Variants of a minibinder against a Marinomonas ComF family protein

Target, a ComF family protein from Marinomonas: MTNQKDTICLHCTLFPPPYKACIAPFRFEGITKTLIHHIKFHQGNHYIRPLTYLLSQHLHQHYENRAWPEQLIYIPSHPKRIKERGFCQTRTMSAQLIKQLRQTLGDHSPTLAVPNPLSKIQHSQAQHSLSRTHRLDAPQSVYSVQGRVAKHVALFDDVMTTGSTIENATRLLQQAGAEQVDVWVIARTADKQD

Starting binder, 86 residues: SLVSEAEKRIAARAREAVEKSDDEDEKAESVLIAVFRLLARAQRVEGSKKRYRAILKLIVEVLKLFPTDFTESAAKIVRKYLEENR

Computed backbone of the complex, before any changes:
């Protein structure tokens, strides 16, 4: 115990994530997980504005003495979920969040990237053309990046569990020119600790 | 009190918004803002099961301010959790 300074989060010390920060109002556990799942069954804007409002308050606290990102980029929803719901939930949340941030930050607010530079590679198209064995051996090509990526970006998703989706997207954005990626989520698990 | 003055204020603002608004969407959003703010505060409680439960009970009271199918089912979820985790 003596002379050890960071023994609580050894994994984060040895294997730091590629993103600079992760801001999340909730831990995704217990009653919070149950309620968030229940709330997401409801269509429309009733739950989105309250959640993005809470996130915006946490963001203002985090960035009080830090530079805001220039650009907001979101993780696109899976096409099946878009078809089932009739909209891309992360796009809608990102648009609402930017609307709320512009009310307080004006021209200093991050801009929502339109079209989204980050897109999911079509799964059915790949299945028609390629061996399924090749699919199993392609570990990190779920997304592609097109268009302009700012040097300081925020990456938005609604919930971060293992972080693998976010880490993959972060590395792709860095390859496309991002120098700092801050992750913005509604909720994250705490399974990185120990 | 197990519920802080800040938490009482969150609930009071939701009650006032519901009472003064004639727009059902505004009422629903005001209730959900308060619920999520209280939920975030409950997650930050350390070492006091009684305080944690008190905030969850306040969430149930806030959900009851504007009864809909959604807020009623959310209240049932919180009440069931409180019963199972005494």
């Amino acid at each position: 115990m003596t002379n050890q300074k960071d023994t609580i989060c050894l994994h984060c010390t040895l294997f730091p994530p590629p993103y600079k920060a992760c801001i999340a109002p909730f831990r995704f556990e217990g009653i919070t997980k149950t309620l968030i799942h229940h709330i997401k069954f409801h269509q429309g804007n009733h739950y989105i504005r309250p959640l993005t409002y809470l996130l915006s308050q946490h963001l203002h606290q985090h960035y009080e003495n830090r530079a805001w990102p220039e650009q907001l980029i979101y993780i696109p929803s899976h096409p099946k979920r878009i078809k089932e719901r009739g909209f891309c939930q992360t796009r809608t949340m990102s648009a609402q969040l930017i609307k709320q941030l512009r009310q307080t930050l004006g021209d200093h607010s991050p801009t929502l990237a339109v079209p989204n530079p980050l897109s999911k590679i079509q799964h059915s198209q790949a299945q028609h053309s390629l061996s399924r064995t090749h699919r199993l051996d392609a570990p990190q090509s779920v997304y592609s990046v097109q268009g302009r990526v700012a040097k300081h970006v925020a990456l938005f998703d609604d919930v971060m569990t293992t972080g693998s989706t976010i880490e993959n997207a972060t590395r792709l954005l860095q390859q496309a020119g991002a120098e700092q990626v801050d992750v913005w989520v509604i909720a994250r698990t705490a399974d990185k600790q120990d | 009190s197990l519920v802080s003055e800040a938490e009482k204020r969150i609930a009071a603002r939701a009650r006032e918004a519901v009472e003064k608004s004639d727009d059902e969407d505004e009422k629903a959003e005001s209730v959900l803002i308060a619920v999520f703010r209280l939920l975030a505060r409950a997650q930050r409680v350390e070492g006091s099961k009684k305080r944690y439960r008190a905030i969850l009970k306040l969430i149930v009271e806030v959900l009851k301010l504007f009864p809909t199918d959604f807020t009623e089912s959310a209240a049932k979820i919180v009440r069931k959790y409180l019963e199972e985790n005494r």

The site comprised a nonpolar patch of the target (Phe26, Leu35, Ile39, Pro50 and Leu51) and polar neighbors including Arg27, Thr32, His38 and Arg49. The binder met it with helices 2 and 4. All structures and outcomes here were computed rather than measured, and real binding may differ. Each round was built on and compared with the working design, the best variant up to that point.

Round 1 tested E29L+F36Y. Binder Glu29 had formed a salt bridge with target Arg49, and binder Phe36 had sat among target Phe26, Ile39, Pro50 and Leu51. In the model, the pair appeared to weaken binding, and it was dropped. Leu29 touched target Arg49 and Pro50, while Tyr36 kept the old contacts and added target Leu54. The lost charge pair, a hydroxyl in nonpolar surroundings, or both may have been responsible.

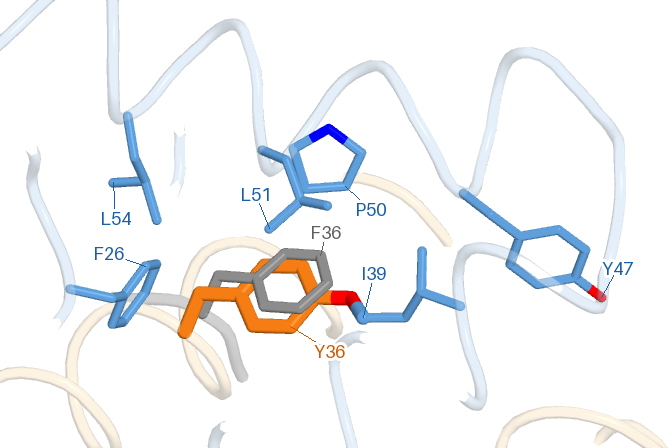
F36Y among target Phe26, Ile39, Pro50 and Leu51, with the old side chain gray, the new one orange and target residues blue. In every panel, a dashed line is a polar contact in that particular model; the text goes by what most predictions agree on, which may be fewer bonds.

Round 2 introduced Q43D+S73G. Binder Gln43 had rested on target Phe26 and hydrogen-bonded to Arg27 and Thr32, while binder Ser73 had hydrogen-bonded to target His38. The variant was predicted to bind about equally well and was not kept. Asp43 left target Phe26 but retained bonds to Thr32 and the Arg27 backbone. Gly73 only grazed target His38, which instead bonded to the binder backbone at Phe70 and Ala74, perhaps compensating.

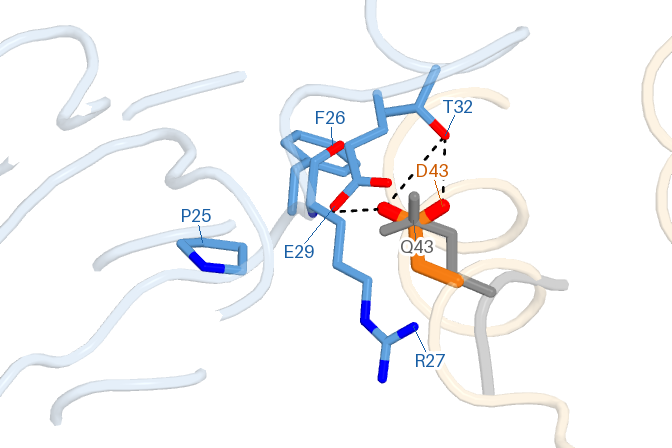
Q43D beside target Phe26, Arg27 and Thr32.

In round 3, R44S replaced a binder arginine that had hydrogen-bonded to the backbone of target Pro25. The edited binder was expected to bind just as strongly, and the working design stood. Ser44 made no lasting contact, while binder Glu46 gained a salt bridge with target Arg27, close to the like charge of target Glu29. The original bond was apparently dispensable.

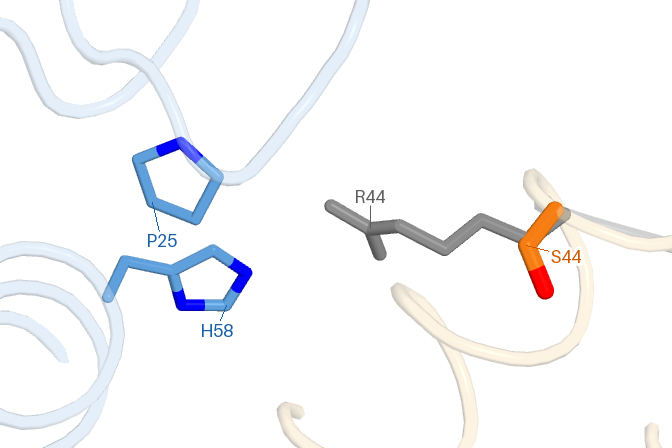
R44S with target Pro25 and His58.

Round 4 combined E29I+L39D. Binder Glu29 had paired with target Arg49, and binder Leu39 had lain against target Phe26, Thr32 and Leu35. The prediction put this variant far behind the working design, and it was discarded. The binder could not be placed reliably, so no new contacts could be assigned. Burying a carboxylate against nonpolar residues was a plausible cause, though the salt-bridging glutamate was removed too.

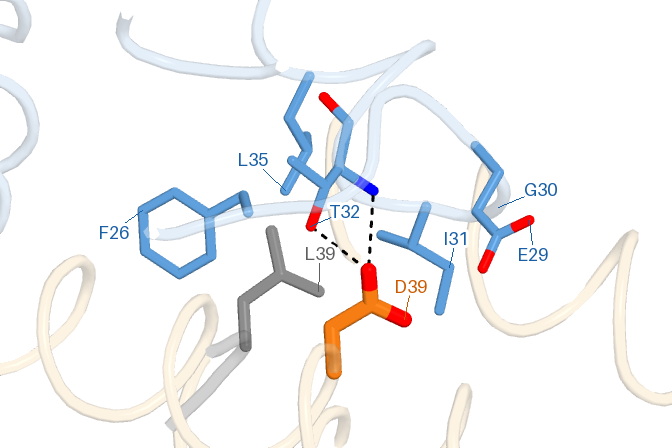
L39D with target Phe26, Thr32 and Leu35.

Round 5 examined F36Y+Q43I, changing the binder's ring in the nonpolar patch and its hydrogen-bonding partner for target Arg27 and Thr32. Computed engagement of the target was greatly reduced, and neither mutation was kept. Tyr36 had the same neighbors as before, but Ile43 touched only target Phe26, and binder Arg44 lost its bond to target Pro25. Losing these polar links may have compounded a cost from the hydroxyl.

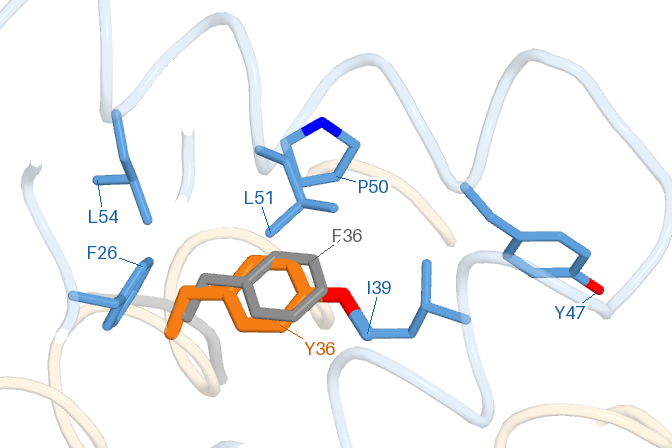
F36Y with target Phe26, Ile39, Pro50 and Leu51.

In round 6, I77V shortened a helix 4 side chain that had touched target Leu35 and His38. The modeled complex suggested essentially unchanged binding, and Ile77 stayed. Val77 reached only target His38, against which binder Phe70 no longer packed. The extra methyl group of isoleucine seemed to contribute little.

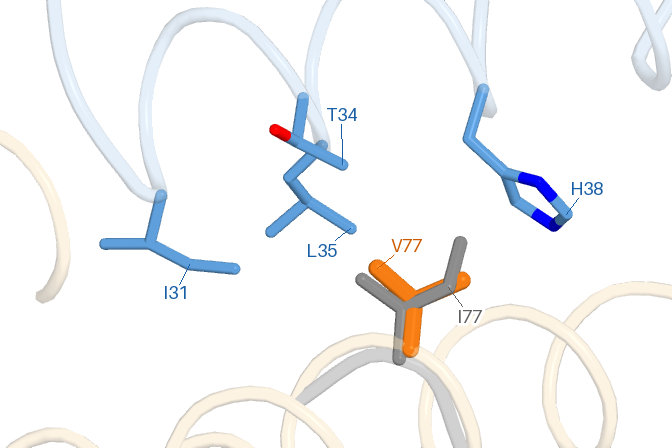
I77V near target Leu35 and His38.

Round 7 tested L56R+F70Y. Binder Leu56, in helix 3, had made no lasting target contact, whereas Phe70, in helix 4, had leaned on target His38 and Ile39. In the model, the pair left the binder much worse at binding, and it was rejected. Tyr70 lay against target His46 instead, and binder Asp25 and Leu39 lost contact with target His46 and Phe26, respectively. Arg56 still did not engage the target. Its charge may have disturbed the binder's own packing, or the new hydroxyl may have shifted the pose.

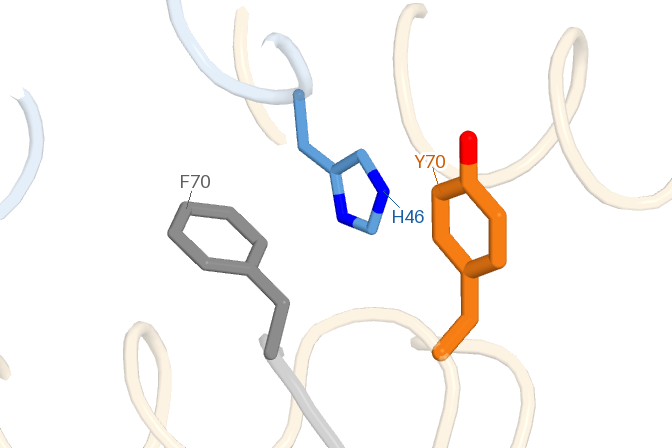
F70Y near target His46, with the old binder overlaid on the new pose.

Round 8 made R44L, again at the binder residue bonded to the backbone of target Pro25. Predicted binding was about equal, and the mutation was not adopted. Like serine, Leu44 found no stable partner, and binder Glu46 again paired with target Arg27 near target Glu29. The position appeared tolerant of quite different side chains.

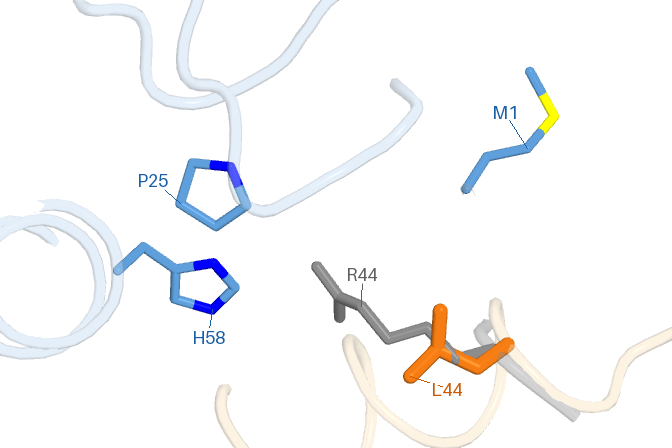
R44L with target Met1, Pro25 and His58.

In round 9, A40L enlarged a helix 2 residue that had touched target Phe26. So edited, the binder was expected to bind far more strongly, and it became the working design. Leu40 covered both Pro25 and Phe26 of the target, and binder Phe36 and Arg37 gained contact with target Leu54. Leucine probably filled space beside the target loop that alanine had left open, burying more nonpolar surface.

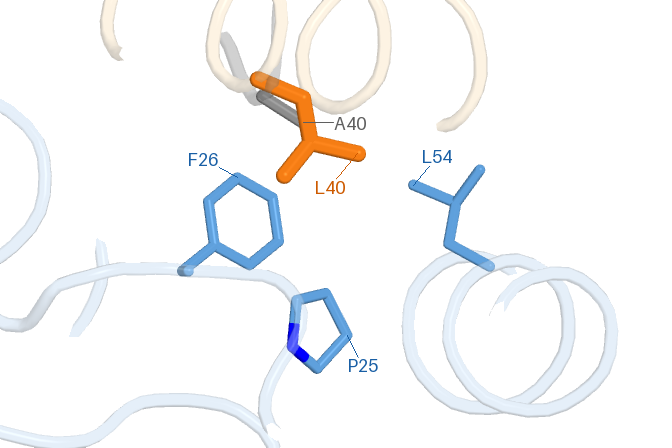
A40L with target Pro25, Phe26 and Leu54.

Round 10 applied F36Y alone, where binder Phe36 now touched target Phe26, Ile39, Pro50, Leu51 and Leu54. The prediction placed it behind the working design, and it was dropped. Tyr36 kept all these neighbors, but contacts elsewhere lapsed, including the bond from binder Ser73 to target His38. The hydroxyl gained no hydrogen bond to the target, so it may have shed water without compensation, consistent with rounds 1 and 5.

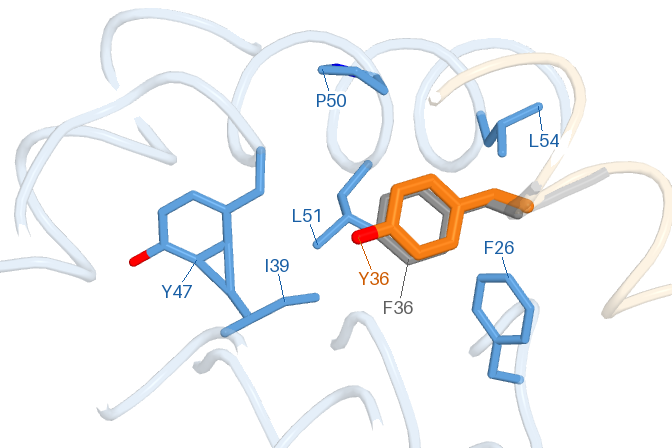
F36Y amid target Phe26, Ile39, Pro50, Leu51 and Leu54.

Round 11 combined F36L+A74Y. Binder Phe36 had occupied the nonpolar patch, while Ala74, in helix 4, had scarcely reached target Leu35 and His38. Computed engagement improved, and both mutations joined A40L in the working design. Leu36 exchanged target Ile39 for Leu35, and binder Leu32 gained contact with both. Tyr74 lay along target Thr34, Leu35 and His38 and hydrogen-bonded to the Ile31 backbone, although binder Asp25 lost its bond to target His46. The gain could have come from repacking in the patch, from a new ring with a satisfied hydroxyl, or from both.

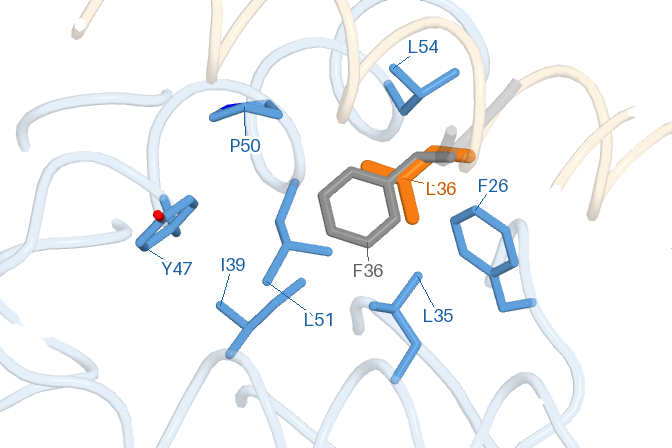
F36L with target Phe26, Leu35, Ile39, Pro50, Leu51 and Leu54.

In round 12, L40A restored alanine where binder Leu40 had covered target Pro25 and Phe26. The modeled complex suggested much looser binding, so Leu40 was retained. Ala40 touched only target Phe26, and binder Leu32 and Leu36 both lost target Leu35. Contacts gained with target Thr32 and Ile39 evidently did not compensate, supporting a need for bulk at position 40.

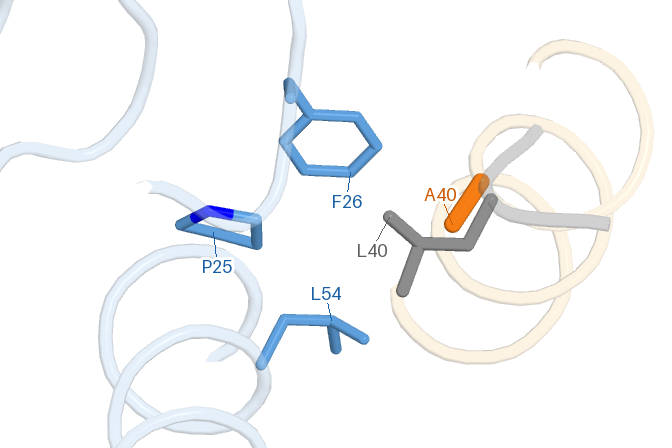
L40A with target Pro25, Phe26 and Leu54.

Round 13 tested I33L, at a helix 2 residue resting on target Pro50 and Tyr53. In the model, binding appeared no better or worse, and Ile33 stayed. Leu33 kept both contacts and added target Leu54, suggesting that either isomer covered this surface adequately.

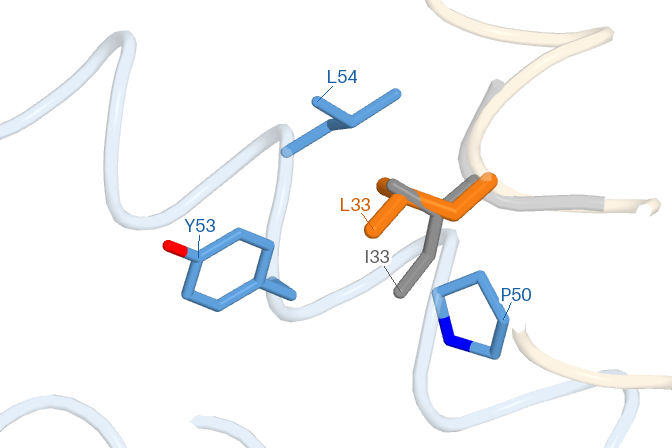
I33L beside target Pro50, Tyr53 and Leu54.

Round 14 introduced L32K+L36E. Binder Leu32 had touched target Leu35, Ile39, Tyr47 and Pro50, and binder Leu36 had touched target Phe26, Leu35, Pro50, Leu51 and Leu54. The variant was predicted to bind far worse and was discarded. Lys32 kept only target Tyr47 and Pro50, and Glu36 only target Leu51. Polar links to target Gln57 and Arg27 also disappeared. The nonpolar patch probably could not accommodate charge, though the two mutations were not tested separately.

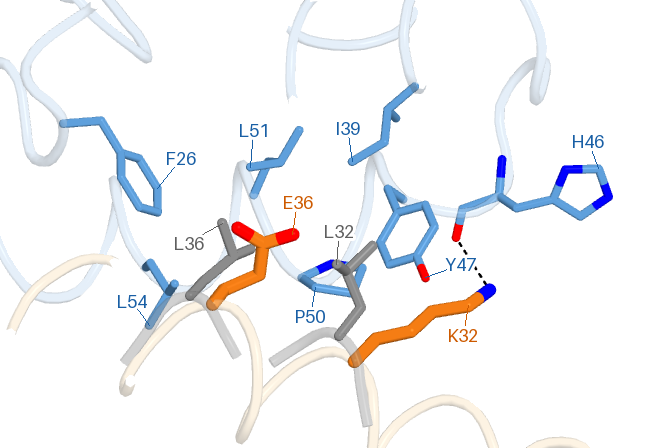
L32K+L36E with target Phe26, Ile39, Tyr47, Pro50 and Leu51.

In round 15, Y81V replaced a helix 4 ring that had lain against target Ile31. The edited binder was expected to bind about as strongly, and the working design stood. Val81 still touched target Ile31, so a ring seemed unnecessary there. Elsewhere, binder Gln43 traded target Pro25 and Phe26 for a bond to Thr32, and binder Leu36 lost target Leu54.

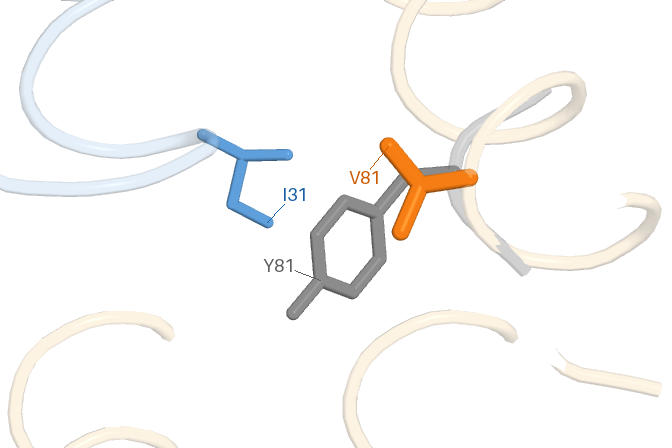
Y81V beside target Ile31.

The best design overall carried F36L+A40L+A74Y. Its interface was modeled with confidence, and it was predicted to bind far better than the starting binder.

Final binder: SLVSEAEKRIAARAREAVEKSDDEDEKAESVLIAVLRLLLRAQRVEGSKKRYRAILKLIVEVLKLFPTDFTESYAKIVRKYLEENR

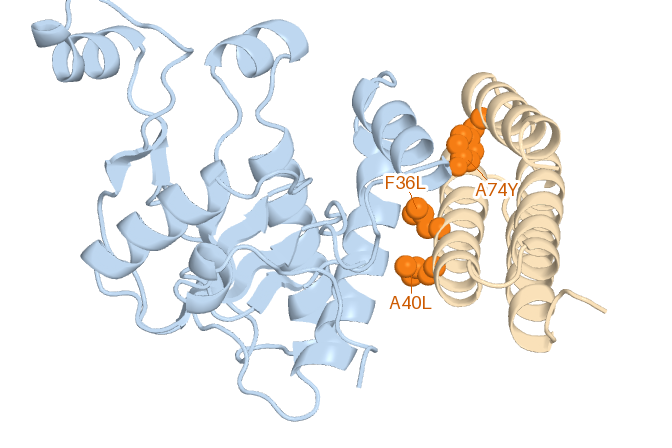
The whole final complex, with the target pale blue, the binder pale orange and the side chains changed by F36L+A40L+A74Y as orange spheres.

Overall, the predictions favored a nonpolar face on binder helix 2, with positions 32, 33, 36 and 40 covering the target from Pro25 and Phe26 across to Pro50 and Leu54. The clearest preference was for leucine over alanine at 40. Leucine at 36 and tyrosine at 74 were favored as a pair, the tyrosine joining binder Phe70 around target His38. Binder position 43 appeared to suit a side chain able to hydrogen-bond near target Arg27, whereas 33, 44, 73, 77 and 81 tolerated the substitutions tried. The predictions disfavored tyrosine at 36. They also strongly disfavored variants with charge at 32, 36, 39 or 56, isoleucine at 29 or 43, or tyrosine at 70, although each of these was seen only alongside another mutation.